# Reading a binder interface, one substitution at a time

The target is a bacterial protein acetyllysine N-acetyltransferase; the sequence shown may be one domain of it. The binder is a 69-residue minibinder built around helices.

Target sequence: MLEVRVQQAVAWLRDADGLLVTAGAGMGVDSGLPDFRSNADLWCAYPALADAKRDFQSIVNPRAFEDEPELAWGFYGHRLQLYRETEPHPGSAILKRWSERAERGAFVFTSNVDGQFQRAGFTEDRIEEHHGSIHYLQCTEPCSSHIKSAADFVPQVDERVCRHTGPLPRCKHCGAVSRPNILMFWDSAWLSSRADAQAARRVLWLASVKRLIVLEVGAGTALPTVRRFSERHGPRVIRINAREPLIDHAIGIGLEGRALDVLTLIDAALGA

Starting design: DREEFRRLLEEVIDIVRAIRHKMPNIDDDSIIDLVEQMIDRRFHDASEEEQEQILQQVVRYLRRRGLLR

Residues numbered above 100 are always the target's, and those numbered below 70 are always the binder's. The site centers on two target helices. One runs from S192 to A207 and offers small nonpolar residues (A199, A200, V203, L204) beside the charged D196 and R202. The other, T225 to H233, carries R228, F229 and R232. Loops at H130–H131 and L183–W190 complete the surface. The binder meets it mainly with helix 1, helix 2 and the loops that follow them.

All structures and all effects on binding described here are computed predictions; none has been measured. Each step is compared with the working design, the best version so far.

## Step 1: E11H/I15Y/M23Y

Assess whether the E11H/I15Y/M23Y variant is likely to gain or lose affinity for the target.

Result: It is predicted to lose affinity, so the working design stays as it is. E11 and I15 sit on helix 1, and M23 in the loop after it. E11 lies near D196, a like charge; H11 removes that clash but makes only slight contact with S192 and D196. Y15 still packs against D196 and adds a hydrogen bond to its backbone. Y23 keeps L204 but loses A207. Nearby, I19 loses A200, K22 loses L204 and I26 loses A207, while D33 gains a salt bridge with R202. The lost nonpolar contacts may outweigh the polar gains, though the three substitutions cannot be separated.

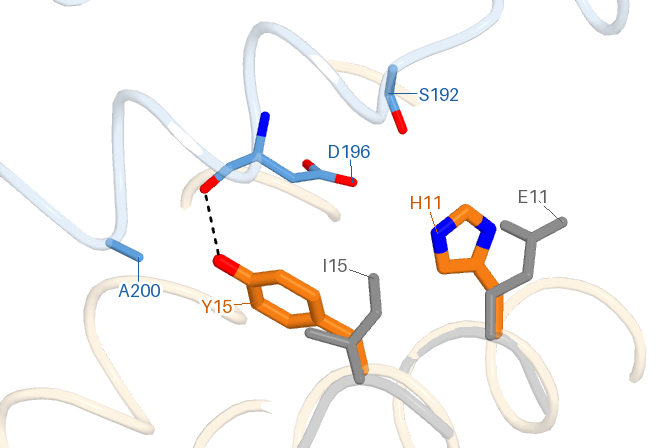
I15Y and E11H, with the old binder laid onto the new pose: old side chains gray, new ones orange, and target residues S192, D196 and A200 blue. Dashes in these pictures mark polar contacts in a single prediction; the text goes by what most predictions agree on, which may be fewer bonds.

## Step 2: E4A/I19L/S30E

Would E4A/I19L/S30E be considered an affinity-maturing change?

Result: No, it is predicted to erode affinity, and the working design is unchanged. On helix 1, E4 only grazes S188, and A4 reaches nothing steadily. I19 packs on A200; L19 keeps that and adds V203 and L204. At the start of helix 2, S30 lightly touches V203, and E30 has only light contacts with R202, V203, L206 and H233. Elsewhere, I15 loses D196, I26 loses A207 and Q37 loses its hydrogen bond to R202, yet D33, D40 and R41 gain polar contacts. This mixed picture does not explain the loss.

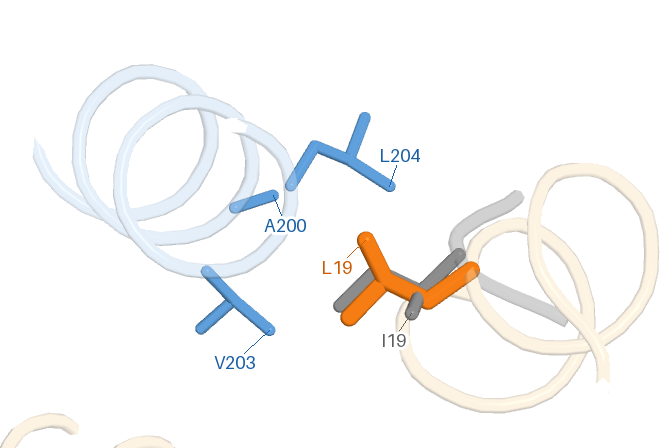
I19L, with target residues A200, V203 and L204.

## Step 3: Q37V

Does Q37V give this binder better affinity for the target than the working design has?

Result: Yes, better affinity is predicted, and Q37V is carried forward. Position 37 is on helix 2, where Q37 packs on H130 and F229 and hydrogen-bonds to R202. V37 gives up the hydrogen bond but keeps both packing contacts. Around it, D33 gains a salt bridge with R202, E36 packs on R232 and D40 hydrogen-bonds to H130, while R41 loses a hydrogen bond to the backbone of H130. A likely reason is that a nonpolar side chain suits the aromatic face of F229 better than a polar one. As the only substitution, Q37V can take the credit.

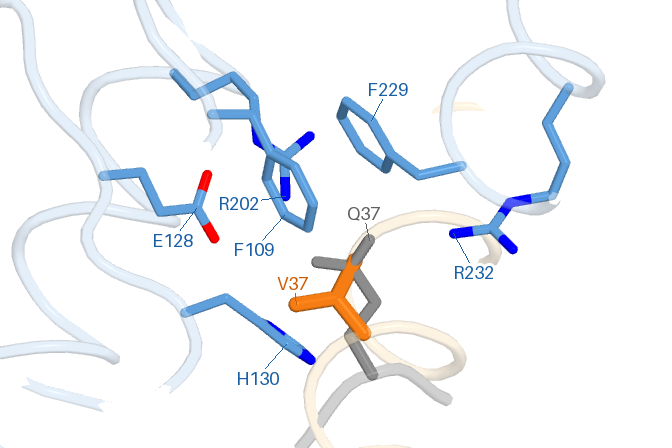
Q37V, with target residues F109, E128, H130, R202, F229 and R232.

## Step 4: D33A/R41K/R42E

Answer with up, down, or flat: how does the D33A/R41K/R42E variant affect binding?

Result: Down, and by a large predicted margin; the working design stays. All three positions are on helix 2. D33 forms salt bridges with R202 and R232, whereas A33 keeps only a faint contact with R232. K41 retains packing on H130 and W190 and the salt bridge with D196, but loses the one with E128 and the packing on A195. R42 merely brushes S192, and E42 touches nothing steadily. Removing a negative charge that faces two arginines probably hurts, although R41K and R42E may contribute.

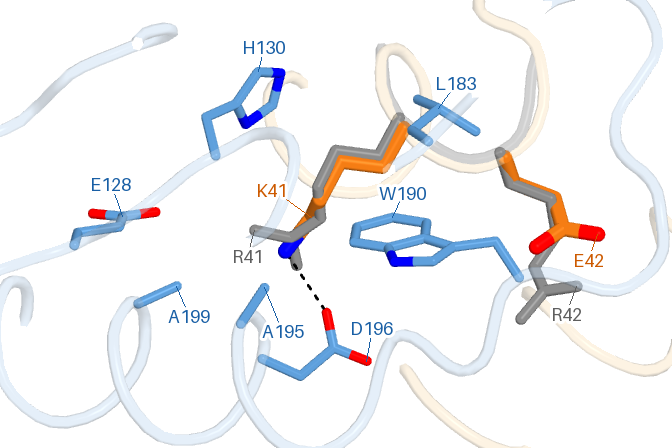
R41K and R42E, with target residues E128, H130, L183, W190, A195, D196 and A199.

## Step 5: K22F/V37D/R42S

Would K22F/V37D/R42S disrupt binding to the target?

Result: Yes, binding is predicted to be badly disrupted, and the working design is kept. At the end of helix 1, K22 packs on L204; F22 finds no steady partner. On helix 2, D37 still packs on H130 and F229 and gains salt bridges with R202 and R232, but it also sits near E128, a like charge. R42's slight contact with S192 disappears with S42, and D40 loses its hydrogen bond to T225. Repulsion from E128 may offset the new salt bridges, but the shares of the three substitutions remain unknown.

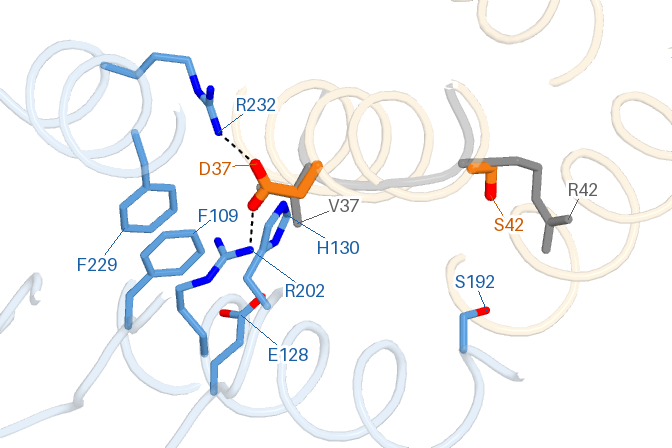
V37D and R42S, with target residues F109, E128, H130, S192, R202, F229 and R232.

## Step 6: I15L/R42A/H44F

Can I15L/R42A/H44F be regarded as beneficial for engagement of the target?

Result: Yes, it is predicted to be beneficial, and all three substitutions join the working design. On helix 1, L15 packs on D196 and A200 just as I15 does. On helix 2, A42 gives up only a faint contact with S192. The visible change is in the loop after helix 2: H44 packs on L183 alone, while F44 packs on H131, L183, M184, F185 and L223. A large aromatic side chain plausibly suits this mostly nonpolar pocket, but the gain belongs to the set, since none of the three is tested alone.

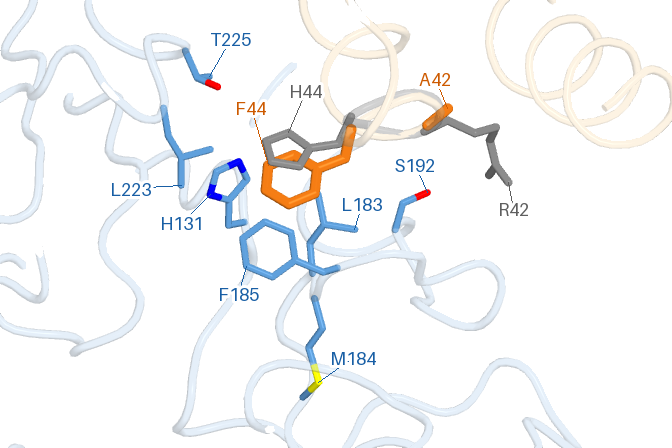
H44F and R42A, with target residues H131, L183, M184, F185, S192, L223 and T225.

## Step 7: E10A/N25D/E48L

Assess whether the E10A/N25D/E48L variant is likely to gain or lose affinity for the target.

Result: Likely neither; affinity is predicted to hold, and the working design is not replaced. E10 on helix 1 and N25 in the following loop have no steady target contact before or after. E48, on helix 3, changes its role: its salt bridge with R228 gives way to packing by L48 on the same arginine. That packing may roughly make up for the lost charge pair.

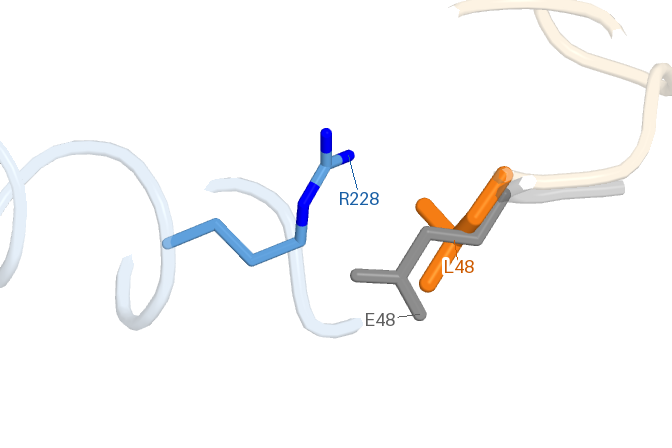
E48L, with target residue R228.

## Step 8: D33L/L34Q/E36A

Would D33L/L34Q/E36A be considered an affinity-maturing change?

Result: No, it is predicted to erode affinity severely, and the working design stays. In that design, these helix 2 residues do different jobs: D33 forms salt bridges with R202 and R232, L34 packs on A199 and V203, and E36 both packs on and pairs with R232. The variant's binding arrangement is not predicted reliably, so its new contacts cannot be read. The set removes two negative charges facing arginines and puts a polar side chain against a nonpolar patch, which probably explains the loss, though not which substitution matters most.

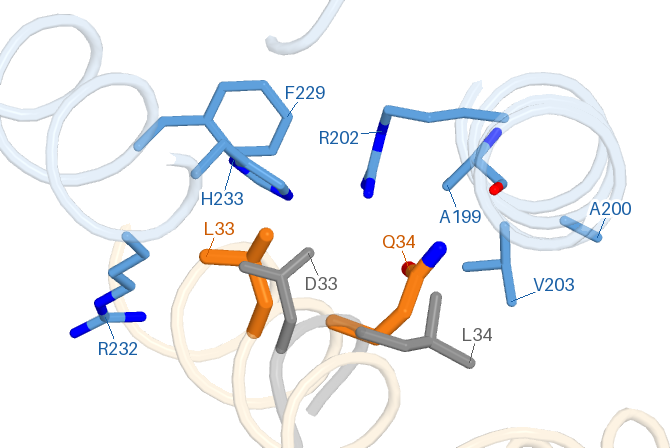
D33L and L34Q, with target residues A199, A200, R202, V203, F229, R232 and H233.

## Step 9: E36Y

Does E36Y give this binder better affinity for the target than the working design has?

Result: No, about equal affinity is predicted, so the working design is retained. E36 on helix 2 packs on R232 and forms a salt bridge with it. Y36 loses the salt bridge but still packs on R232. An aromatic ring can interact favorably with an arginine, which may compensate for the missing charge.

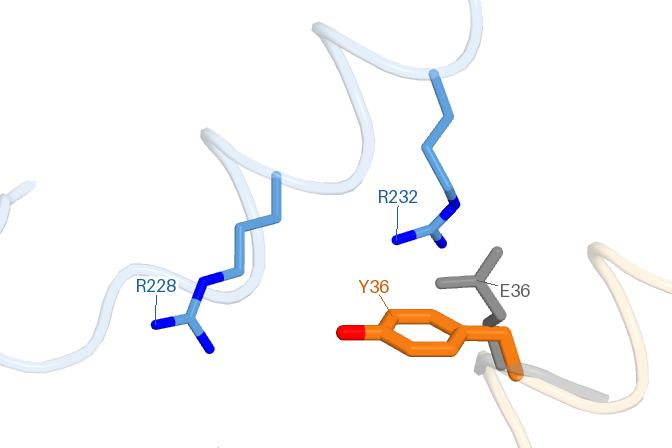
E36Y, with target residues R228 and R232.

## Step 10: E48L

Answer with up, down, or flat: how does the E48L variant affect binding?

Result: Flat, by prediction, and the working design does not change. Tested alone, the helix 3 substitution again trades a salt bridge with R228 for packing on it. This agrees with step 7 and suggests that the charge at position 48 is replaceable, since a nonpolar side chain still covers the arginine.

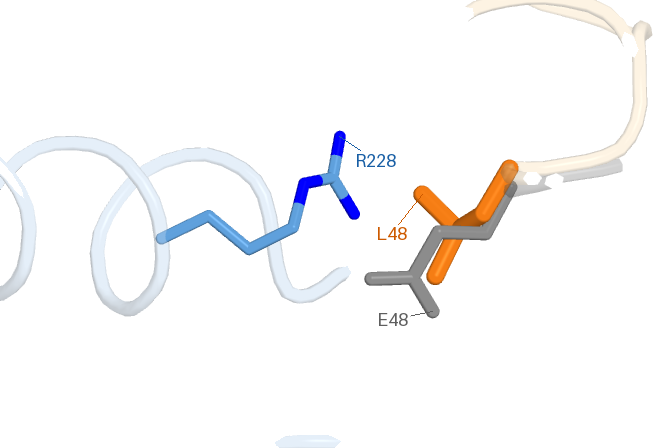
E48L alone, with target residue R228.

## Step 11: V37A/M38Q/R41S

Would V37A/M38Q/R41S disrupt binding to the target?

Result: Yes, a severe disruption is predicted, and the working design stays. On helix 2, V37 packs on H130 and F229, M38 has a light contact with D196, and R41 packs on H130, L183, W190 and A195 while forming a salt bridge with D196. No trustworthy pose emerges for the variant, so its contacts are unknown. All three side chains become smaller or more polar; the loss of R41's size and charge is a likely contributor, but it is not isolated.

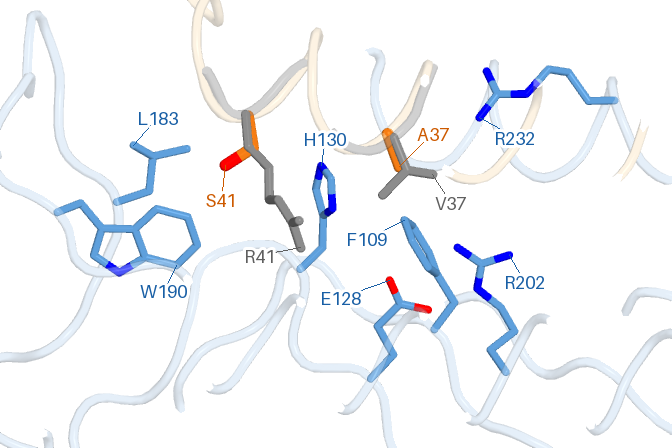
R41S and V37A, with the variant laid onto the earlier design's pose and target residues F109, E128, H130, L183, W190, R202 and R232.

## Step 12: E11H/V37N/R41H

Can E11H/V37N/R41H be regarded as beneficial for engagement of the target?

Result: No, it is predicted to be strongly detrimental, and the working design is kept. On helix 1, H11 replaces a like-charge approach to D196 with a hydrogen bond and packing. On helix 2, N37 hydrogen-bonds to E128 and keeps H130 but loses F229. H41 hydrogen-bonds to H130 and D196 and still packs on W190 and A195, but gives up L183 and the full salt bridge. Elsewhere, E36 no longer packs on R232. The added hydrogen bonds apparently do not repay the lost nonpolar and charged contacts, whichever substitution costs most.

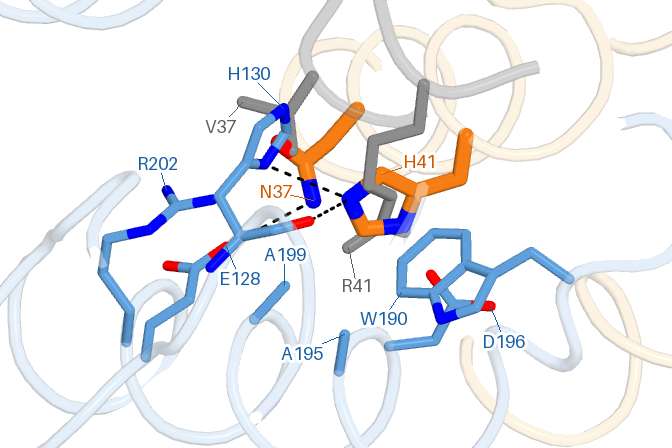
R41H and V37N, with target residues E128, H130, W190, A195, D196, A199 and R202.

## Step 13: L8F

Assess whether the L8F variant is likely to gain or lose affinity for the target.

Result: Likely neither; affinity is predicted to hold, and the working design stays. Position 8 is on helix 1 but has no steady contact with the target, as either leucine or phenylalanine. A substitution away from the interface can easily leave binding unchanged.

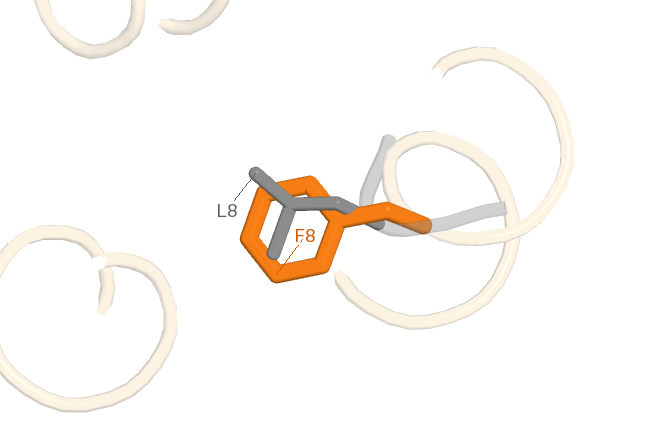
L8F, with no target residue close enough to be drawn.

## Step 14: L15R

Would L15R be considered an affinity-maturing change?

Result: No, it is predicted to erode affinity greatly, and the working design is unchanged. L15, on helix 1, packs on D196 and A200. R15 makes a salt bridge with D196 but loses that packing. I19 also loses A200, I26 loses A207 and L34 loses A199, while I32 and D33 pick up contacts with R232, F229 and H233. A charged side chain probably suits the small nonpolar surface poorly, even with an opposite charge nearby. Here a single substitution is responsible.

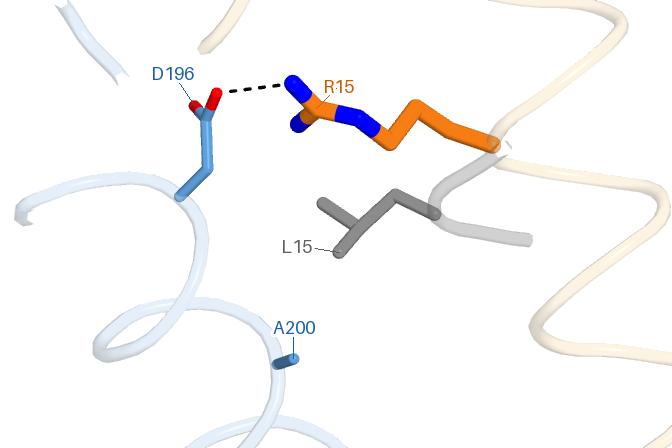
L15R, with target residues D196 and A200.

## Step 15: L15F/D40E/E48A

Does L15F/D40E/E48A give this binder better affinity for the target than the working design has?

Result: No, poorer affinity is predicted, and the working design stays. The binder shifts on the target. F15 loses all steady contact, and I19 loses A200 and V203. On helix 2, D40 bonds to H130 and T225 and pairs with R228; E40 turns to H131 and T225 and loses the salt bridge. On helix 3, A48 swaps R228 for packing on P224. The larger ring at position 15 may fit poorly, but the shift and the paired substitutions leave the cause open.

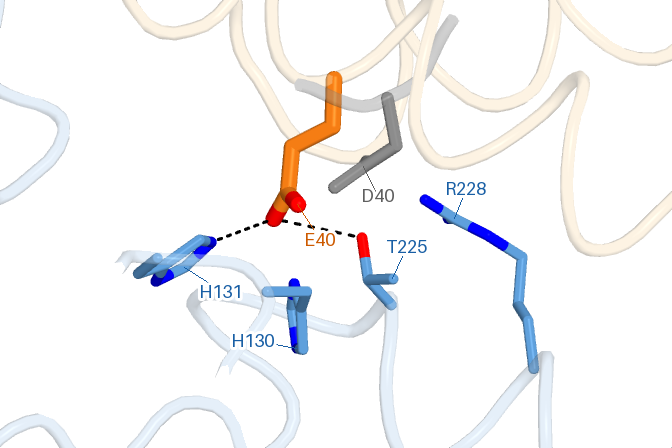
D40E, with target residues H130, H131, T225 and R228.

## Step 16: R7H/R41Y/D45W

Answer with up, down, or flat: how does the R7H/R41Y/D45W variant affect binding?

Result: Down, with a large predicted loss; the working design remains. On helix 1, R7 hydrogen-bonds to the backbone of S188. On helix 2, R41 packs around W190 and pairs with D196. In the next loop, D45 packs on F185 and W186 and hydrogen-bonds to the backbone of W186. The variant gives no dependable pose, so what replaces these contacts is unclear. Losing R41's positive charge beside D196 is a plausible part of the cause, not a proven one.

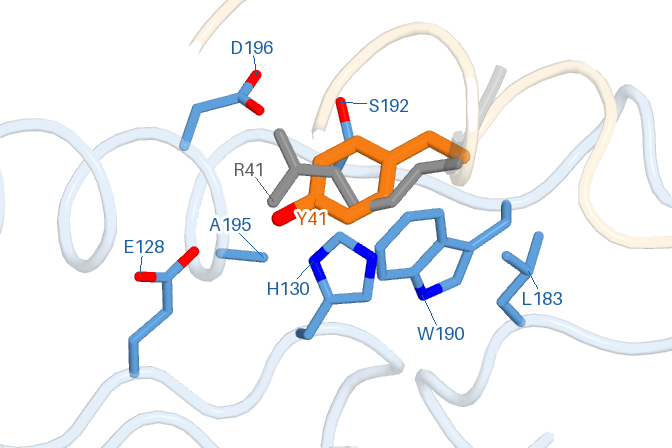
R41Y, with target residues E128, H130, L183, W190, S192, A195 and D196.

## What this target wants from a binder

The best design overall is the working design from step 6. It carries Q37V, I15L, R42A and H44F, and is predicted to bind far better than the starting design.

Final design: DREEFRRLLEEVIDLVRAIRHKMPNIDDDSIIDLVEVMIDRAFFDASEEEQEQILQQVVRYLRRRGLLR

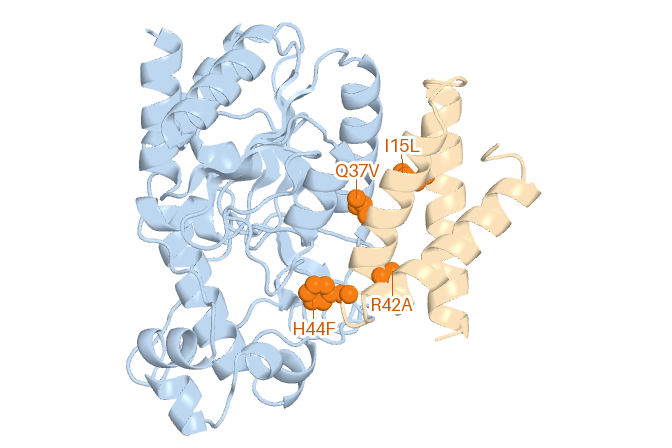
The whole final complex, target pale blue and binder pale orange, with side chains that differ from the start shown as orange spheres.

The predictions favor a nonpolar core with charges at its edges. Position 37 wants a compact nonpolar side chain against H130 and F229: valine beats glutamine on its own, while aspartate, alanine and asparagine appear only in losing sets. Position 15 favors leucine over D196 and A200. Arginine fails there alone, and tyrosine and phenylalanine sit in losing sets. Position 34 also faces a nonpolar patch, and its one polar replacement is in a losing set.

Acidic D33 suits R202 and R232, and R41 suits D196 and W190. Every set that replaces either one is predicted to be far worse, although neither is tested alone. An aromatic residue at 44 looks promising against L183, M184, F185 and L223, with its credit shared among three substitutions.

Some positions are tolerant. E36 can become tyrosine and E48 leucine with little predicted change, as each still packs on its arginine. The main thing to avoid is judging a substitution by new polar contacts alone: R15, D37 and N37 all gain them, yet every variant carrying one is predicted to bind far worse.